The target was the Elongation factor G-binding protein C-terminal treble-clef zinc-finger domain-containing protein.

Target sequence: MQPITPQQIRSSFVNASRSETAKLTLPKDFDSLDWDGLDFLGWRDGKMPLRGYLVVPDAEGLTGVMLRAPEGGARKNRSVLCELCRDVFSKEDVLLWVARRAGQSGRDGNTVGTLICADFLCCGNVRKEPPANEINPDPSAVVLRQIEGLKDRTAQFLARVRAK

Starting binder sequence: SEEKKRIFLFYLKKLRFLLKNFDEDELPYVVYALDQIKKYSKNKEQFFDVLDEVYEELKNYEKFKKYYKKMKKQR

The predicted pose of the binder on its target:
């Protein structure tokens, strides 16, 4: 993705108040991010460890979604699958991340949740090549398809946040 | 061992999640999970029970059918 500014990030959120976006902490090492390796920006808040953020490029600009993880919801069972990247290589924890819906539905208390990597390493995960073999003669083509799958599933989740 | 059993269950559960809303482009990841399950199975019977279960889900995919037949020859 193209580099984005802190102001673009804070103004992108569709499910958060101005007070909430003013308090968020940026990703660690923000000034040195490898933007070419990212399809979206995802991170845990450095001060509020049960807060997470997704900032996703779309045709209109950026869509940001504020997330929370449940208390004590860290999974000891690393066998669940991230719904965004669907990674099988990493033993990274996966959490149920929950977003308030955008607009009046969210003010009425409606939420949507999905399973996402605890540390939002999804963009790196889809770039891991599976082993080459007779079933998989072109591992780099598999990576390209997994990147597209990541983008599509992330967009579907954001559409659920925006839905009435 | 307890560790071997944990790793087996880890990949078995990942595999079952992959089969939900399965996309043929994910077949290399299904095969990777099956290879890990084979490595961490307590015996050949345990692996082939899993392989047969996956075959019931994926038998309409020619690449998987070829993989299945190859693995059954090694039994």
């Amino acid at each position: 993705m193209q580099p984005i500014t802190p102001q673009q990030i804070r103004s992108s959120f569709v499910n958060a108040s101005r007070s909430e976006t003013a308090k968020l902490t940026l990703p660690k090492d923000f000034d040195s991010l490898d933007w070419d390796g990212l399809d979206f920006l995802g991170w845990r808040d450095g001060k509020m460890p049960l807060r997470g953020y997704l900032v996703v490029p779309d045709a209109e600009g950026l869509t940001g979604v504020m997330l929370r993880a449940p208390e004590g919801g860290a999974r000891k069972n690393r066998s669940v699958l991230c719904e965004l990247c669907r990674d099988v290589f990493s033993k990274e924890d996966v959490l149920l991340w929950v977003a308030r819906r955008a607009g009046q539905s969210g003010r009425d208390g409606n939420t949507v949740g999905t399973l996402i990597c605890a540390d939002f390493l999804c963009c790196g995960n889809v770039r891991k090549e599976p082993p080459a073999n007779e079933i998989n003669p072109d591992p780099s083509a598999v990576v390209l398809r997994q990147i597209e799958g990541l983008k599509d599933r992330t967009a579907q989740f954001l559409a659920r946040v925006r839905a009435k | 061992s307890e560790e071997k059993k944990r790793i087996f269950l880890f990949y078995l559960k990942k595999l079952r999640f992959l089969l939900k809303n399965f996309d043929e482009d994910e077949l290399p990841y299904v095969v990777y999970a099956l290879d890990q399950i084979k490595k961490y199975s307590k015996n050949k019977e345990q692996f082939f029970d899993v392989l047969d279960e996956v075959y019931e889900e994926l038998k309409n995919y020619e690449k998987f059918k070829k993989y299945y037949k190859k693995m059954k020859k090694q039994r």

Every complex described here was modelled and every binding outcome predicted from those models, with nothing measured.

## Round 1: Position 32

We began with binder tyrosine 32 to phenylalanine, which came out level in the prediction. From the second helix, either ring lay against the target's Val88, Phe89 and Pro131, suggesting that the hydroxyl added little. The starting design remained the incumbent, our best so far.

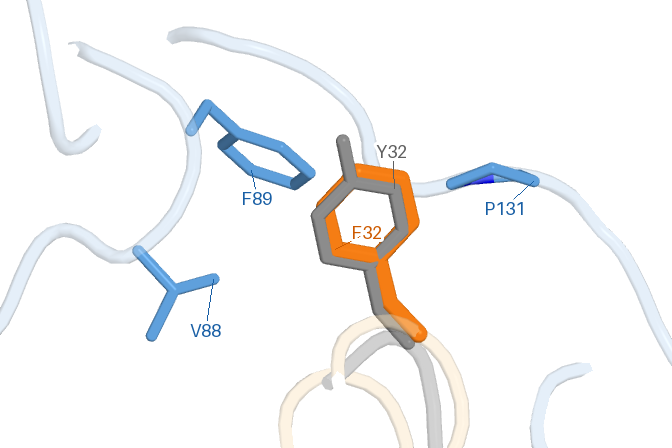
Tyrosine 32 to phenylalanine, with the old side chain in gray, the new one in orange, and target Val88, Phe89 and Pro131 in blue. Throughout, dashed lines are the polar contacts of just the one model drawn; only those that persist from model to model count as bonds in the text.

## Round 2: Position 14

Changing lysine 14 to phenylalanine, in the binder's first helix, made a far poorer predicted binder. The lysine had rested on target Ser79 and Val88 and formed hydrogen bonds to the backbone of Val80 and Asp87. A phenyl ring cannot donate such bonds, a plausible cost, but the variant could not be placed reliably on the target.

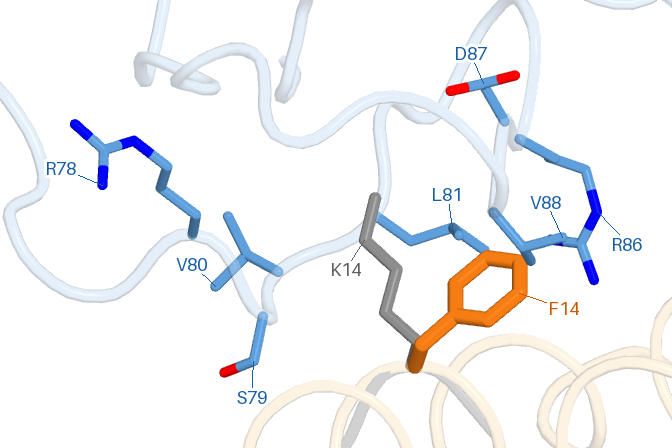
Lysine 14 to phenylalanine, overlaid on the earlier design's pose, near target Ser79, Val80, Asp87 and Val88.

## Round 3: Positions 17 and 18

Two mutations in the binder's first helix came together, phenylalanine 17 to aspartate and leucine 18 to methionine, and predicted binding stayed about the same. Asp17 gave up contact with target Val80 but still touched Leu81 and hydrogen-bonded to its backbone. Met18 lost target Leu81 while keeping Val88 and a backbone hydrogen bond to Arg86. Gains and losses may have cancelled, and neither mutation was kept.

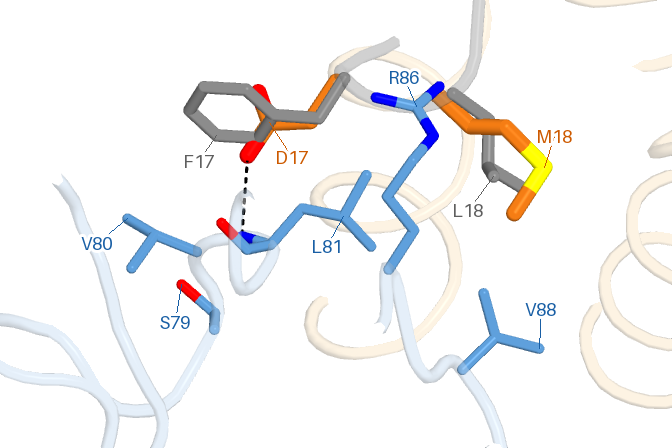
Phenylalanine 17 to aspartate and leucine 18 to methionine, beside target Val80, Leu81, Arg86 and Val88.

## Round 4: Position 14

With lysine 14 to threonine, the binder was predicted to bind worse. No dependable arrangement of the complex emerged, so the new contacts were unknown. Threonine can form hydrogen bonds, but it was probably too short to reach the target backbone as lysine had.

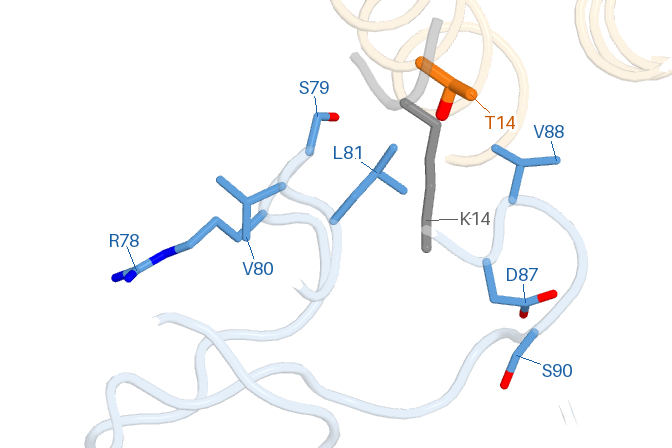
Lysine 14 to threonine, with target Ser79, Val80, Asp87 and Val88.

## Round 5: Positions 17 and 29

The binder next took phenylalanine 17 to serine along with tyrosine 29 to phenylalanine, and came out ahead in the prediction. Ser17 retained target Leu81 and released Val80, which binder Phe10 picked up. In the second helix, Phe29 met the same target residues as the tyrosine: Val88, Phe89, Pro130, Val142 and Gln146.

That largely nonpolar patch may have preferred a ring without a hydroxyl, or the small serine may have let the first helix settle differently. Neither mutation was tested alone, and both passed into the new incumbent.

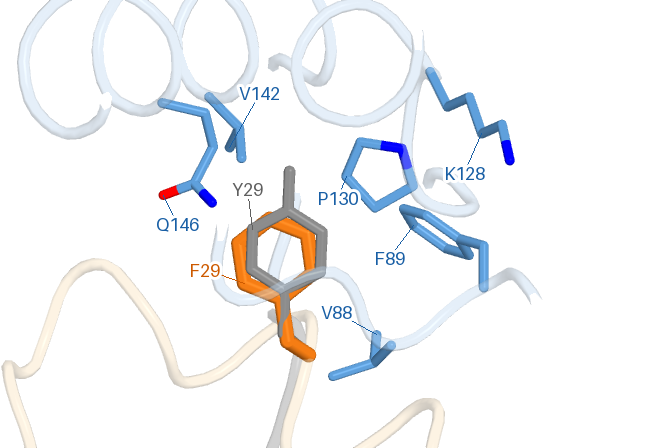
Tyrosine 29 to phenylalanine, among target Val88, Phe89, Pro130, Val142 and Gln146.

## Round 6: Position 29

Mutating phenylalanine 29 to proline left the binder far behind in the prediction. Of the broad target patch under the ring, only Val88 stayed in contact. Proline also lacks the backbone hydrogen that a helix uses for bonding, so helix strain may have compounded the lost packing.

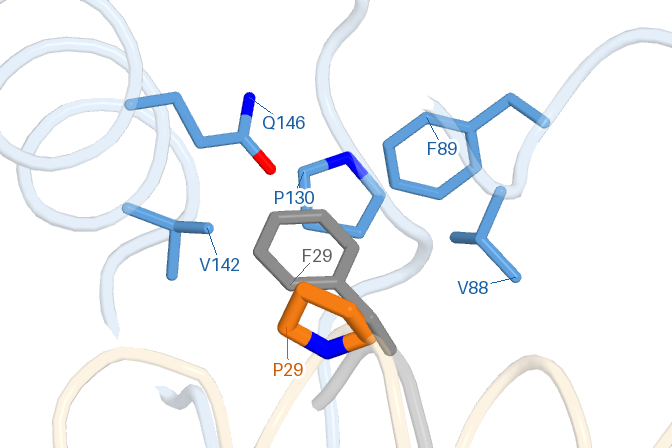
Phenylalanine 29 to proline, facing target Val88, Phe89, Pro130, Val142 and Gln146.

## Round 7: Position 17

Binder serine 17 to histidine gave a poorer predicted binder. The histidine reached target Val80 as well as Leu81, while binder Phe10 and Lys14 both lost their packing against Val80. The larger side chain may have displaced its neighbours, although the contacts alone did not establish the cause. Serine stayed.

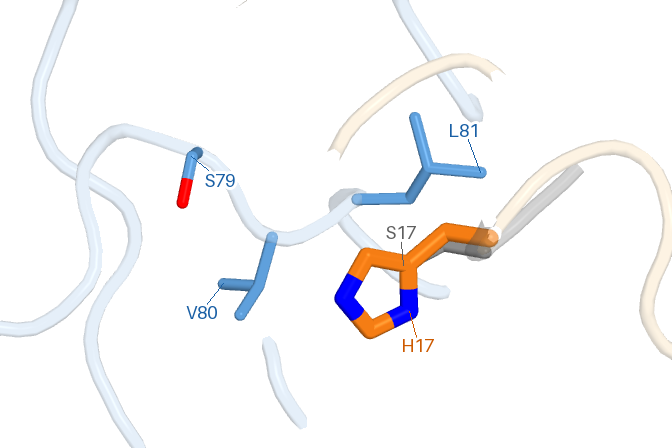
Serine 17 to histidine, next to target Ser79, Val80 and Leu81.

## Round 8: Position 7

Early in the binder's first helix, isoleucine 7 to glutamate produced a better predicted binder. Isoleucine had only grazed target Lys91, whereas glutamate formed a salt bridge with it. Contacts shifted elsewhere too, with binder Leu27 coming against target Ile135. Fuller engagement of Lys91 was a likely benefit, though this did not show that a charge was required. The Glu7 design became the incumbent.

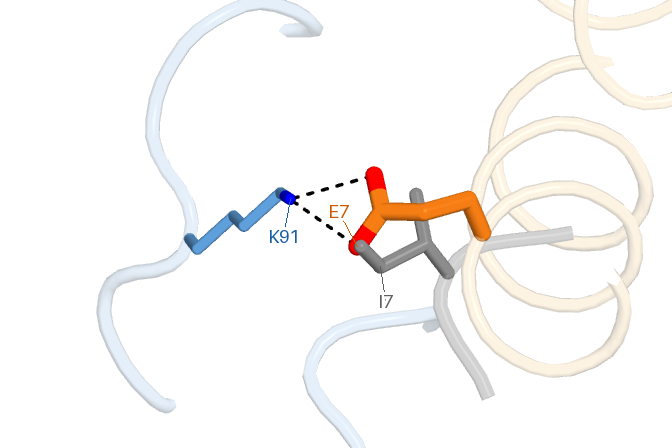
Isoleucine 7 to glutamate, opposite target Lys91.

## Round 9: Position 17

After serine 17 to threonine, the binder came out behind in the prediction. Both residues touched target Leu81, so the contacts offered no explanation. Threonine's branched side chain may have been less comfortable at this point in the helix.

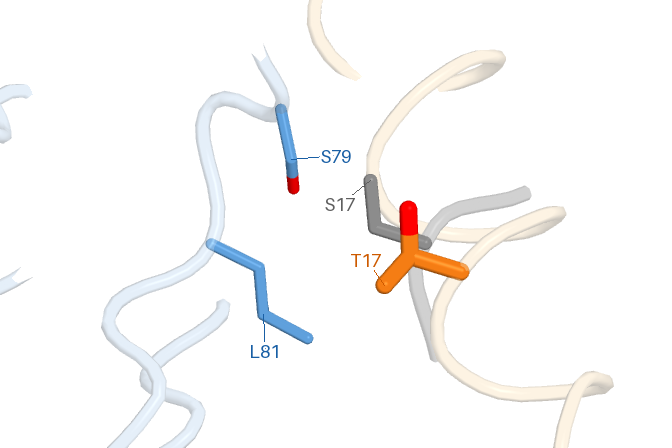
Serine 17 to threonine, alongside target Ser79 and Leu81.

## Round 10: Position 14

The binder carrying lysine 14 to valine was predicted to bind far worse. Valine made nonpolar contact with target Val80 and Val88, but the hydrogen bond to the Asp87 backbone disappeared. Binder Leu18 also lost its backbone bond to target Arg86, and binder Phe29 came away from target Pro130. The lysine seemed to help seat more of the interface than its own surroundings.

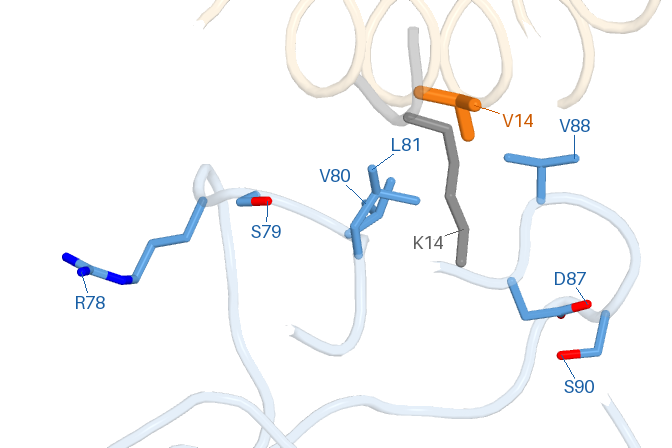
Lysine 14 to valine, near target Val80, Asp87 and Val88.

## Round 11: Position 21

In the loop after the binder's first helix, asparagine 21 to aspartate left the prediction essentially unchanged. Asparagine had scarcely reached target Arg86, and aspartate put a negative charge near target Glu83. Any repulsion may have been offset by the contacts binder Lys14 gained with target Val80. The incumbent kept Asn21.

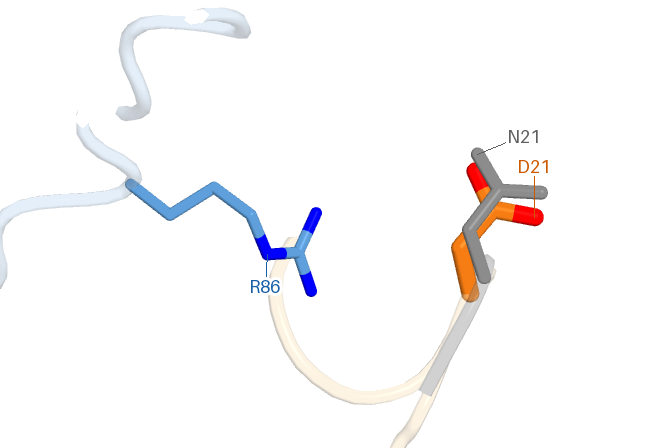
Asparagine 21 to aspartate, with target Arg86.

## Round 12: Position 7

Binder glutamate 7 to asparagine roughly tied with the incumbent in the prediction. A hydrogen bond to target Lys91 replaced the salt bridge, suggesting that a neutral partner could serve about as well as a charged one. Glu7 was retained.

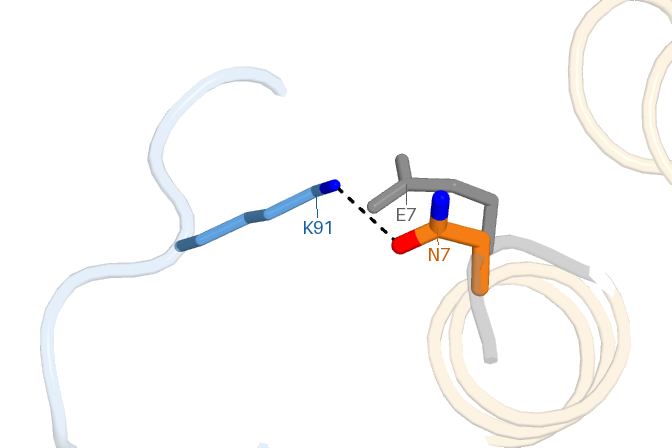
Glutamate 7 to asparagine, beside target Lys91.

## Round 13: Position 52

Aspartate 52 to glutamate, in the binder's third helix, made no real difference to predicted binding. Neither residue held a lasting contact with the target, and the charge was conserved, so little effect was to be expected. The mutation was set aside.

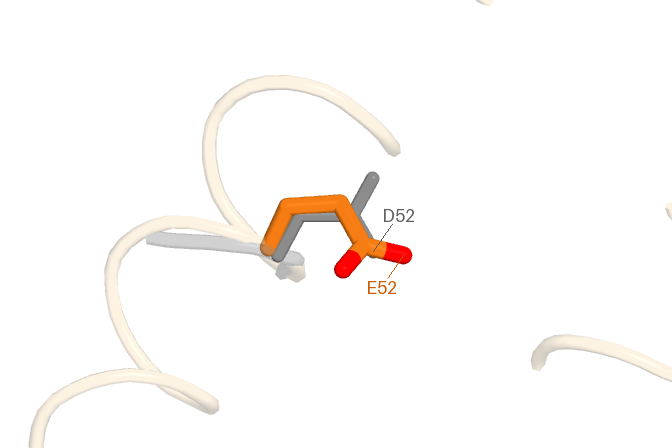
Aspartate 52 to glutamate, with no target residue near enough to draw.

## Round 14: Position 14

Changing binder lysine 14 to arginine yielded a poorer predicted binder. Arginine preserved the positive charge, the contact with target Val88 and the bond to the Asp87 backbone. It even added contact with target Leu81 and a bond to the Ser90 backbone, so lost contacts could not account for the result. Perhaps its broad, flat end fitted this loop less well than lysine's compact amine.

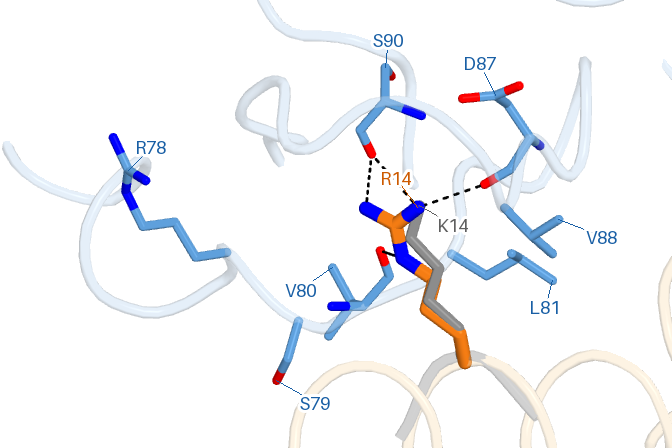
Lysine 14 to arginine, among target Leu81, Asp87, Val88 and Ser90.

## Round 15: Position 25

With aspartate 25 to tyrosine, near the start of its second helix, the binder was predicted to bind better. Aspartate had formed a salt bridge with target Arg145. Tyrosine lay against both Arg145 and Gln146 and hydrogen-bonded to the latter.

Meanwhile, binder Asp23 took over the bridge to Arg145, and binder Lys20 gained a backbone hydrogen bond to target Arg86. The likely advantage was that the ring covered more of the target helix while the arginine still had an acidic partner. This design became the incumbent.

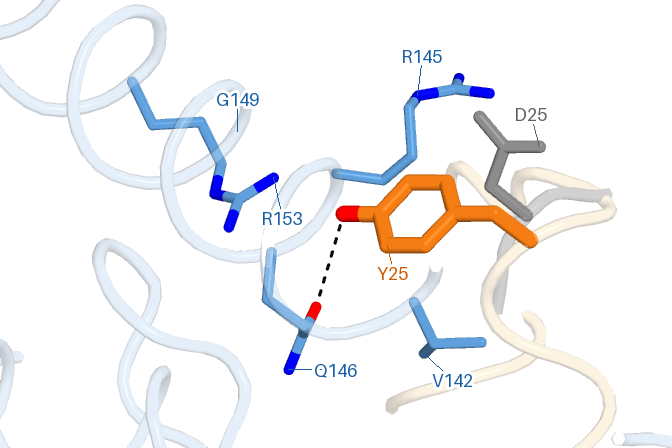
Aspartate 25 to tyrosine, facing target Val142, Arg145, Gln146, Gly149 and Arg153.

## Round 16: Positions 25 and 29

Together, tyrosine 25 to aspartate and phenylalanine 29 to proline put the binder far behind in the prediction. Asp25 recovered its salt bridge with target Arg145 but lost Gln146, and binder Asp23 lost its own bridge. Pro29 merely brushed target Val88 and Gln146. Judging from the earlier single mutations, both probably hurt, with proline the more costly.

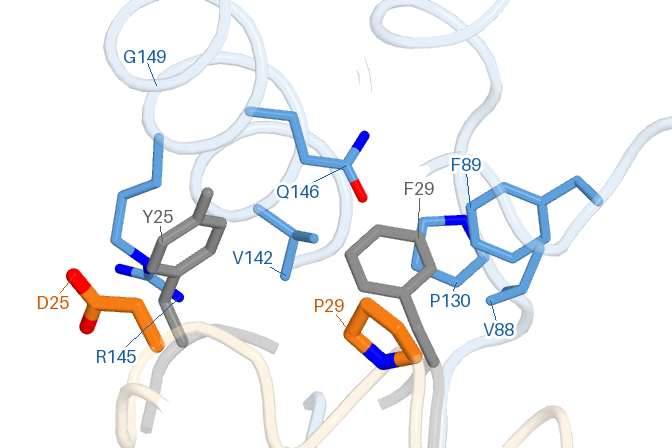
Tyrosine 25 to aspartate and phenylalanine 29 to proline, with target Val88, Phe89, Pro130, Arg145 and Gln146.

## Round 17: Position 27

A poorer predicted binder resulted from leucine 27 to phenylalanine in the binder's second helix. Either side chain touched target Ile135. However, binder Leu18 lost its packing against target Arg86, Lys20 its backbone bond to that arginine, and Tyr25 its hydrogen bond to target Gln146. Accommodating the ring may have nudged the binder out of position, and leucine stayed.

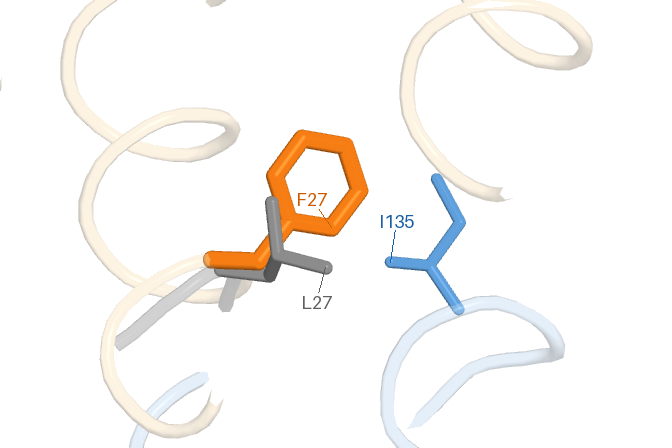
Leucine 27 to phenylalanine, next to target Ile135.

## Round 18: Position 7

Shortening binder glutamate 7 to aspartate gave a comparable predicted binder. The salt bridge with target Lys91 survived, so the exact reach of the acid appeared unimportant. The incumbent stood.

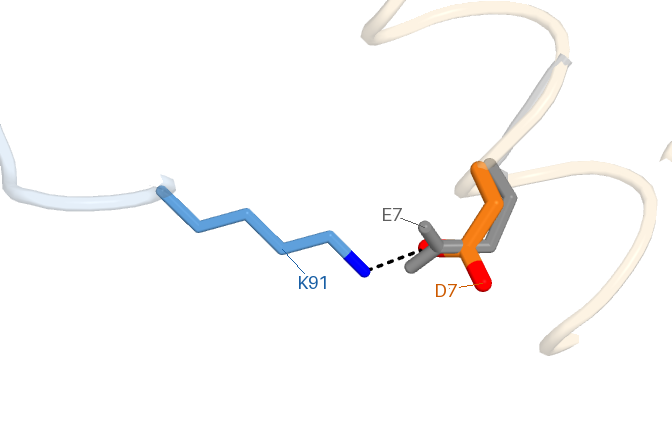
Glutamate 7 to aspartate, opposite target Lys91.

## Round 19: Position 7

Binder glutamate 7 to tryptophan also came out about even in the prediction. The ring leaned on target Lys91 in place of the salt bridge, while binder Leu18 lost contact with target Leu81. Lysine offers a hydrocarbon stem as well as a charged tip, which may explain why such different partners served. Glutamate remained.

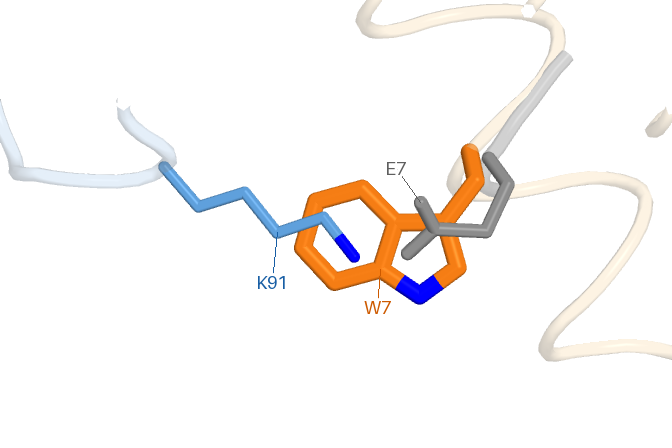
Glutamate 7 to tryptophan, alongside target Lys91.

## The design and its interface

The best design overall was the incumbent from round 15. It carried isoleucine 7 to glutamate, phenylalanine 17 to serine, aspartate 25 to tyrosine and tyrosine 29 to phenylalanine. It was predicted to bind far better than the starting design, and its interface was modelled with confidence.

Final binder sequence: SEEKKREFLFYLKKLRSLLKNFDEYELPFVVYALDQIKKYSKNKEQFFDVLDEVYEELKNYEKFKKYYKKMKKQR

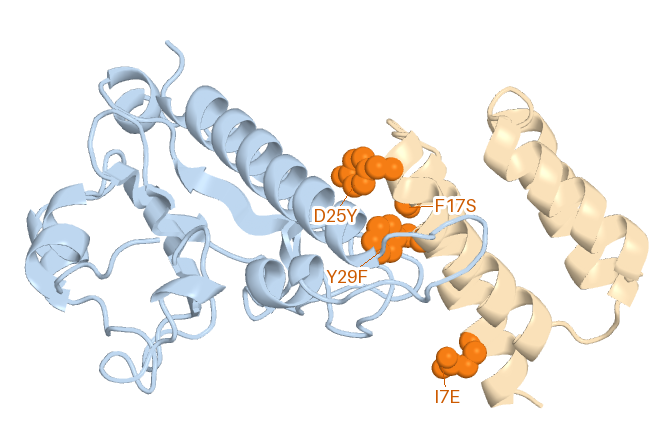
The whole final complex, with the target in pale blue, the binder in pale orange, and the side chains that differ from the start as orange spheres.

So what did this target want from a binder? The predictions most strongly favored two anchors. One was lysine at binder position 14, lying across target Val88 and bonding to the Asp87 backbone. The other was an aromatic ring at position 29, phenylalanine in the best design, covering target Val88, Phe89, Pro130, Val142 and Gln146.

Around those anchors, they favored tyrosine at binder position 25 against target Arg145 and Gln146, with binder Asp23 supplying the salt bridge. At position 17, beside target Leu81, a small serine was preferred to histidine or threonine. Position 7 accepted acidic, neutral polar or aromatic side chains that engaged target Lys91, and position 32 took tyrosine or phenylalanine about equally.

The predictions argued against proline at binder position 29, phenylalanine in place of leucine at 27, and isoleucine at 7. They also disfavored every replacement tried for Lys14, including arginine, despite its matching charge and added contacts.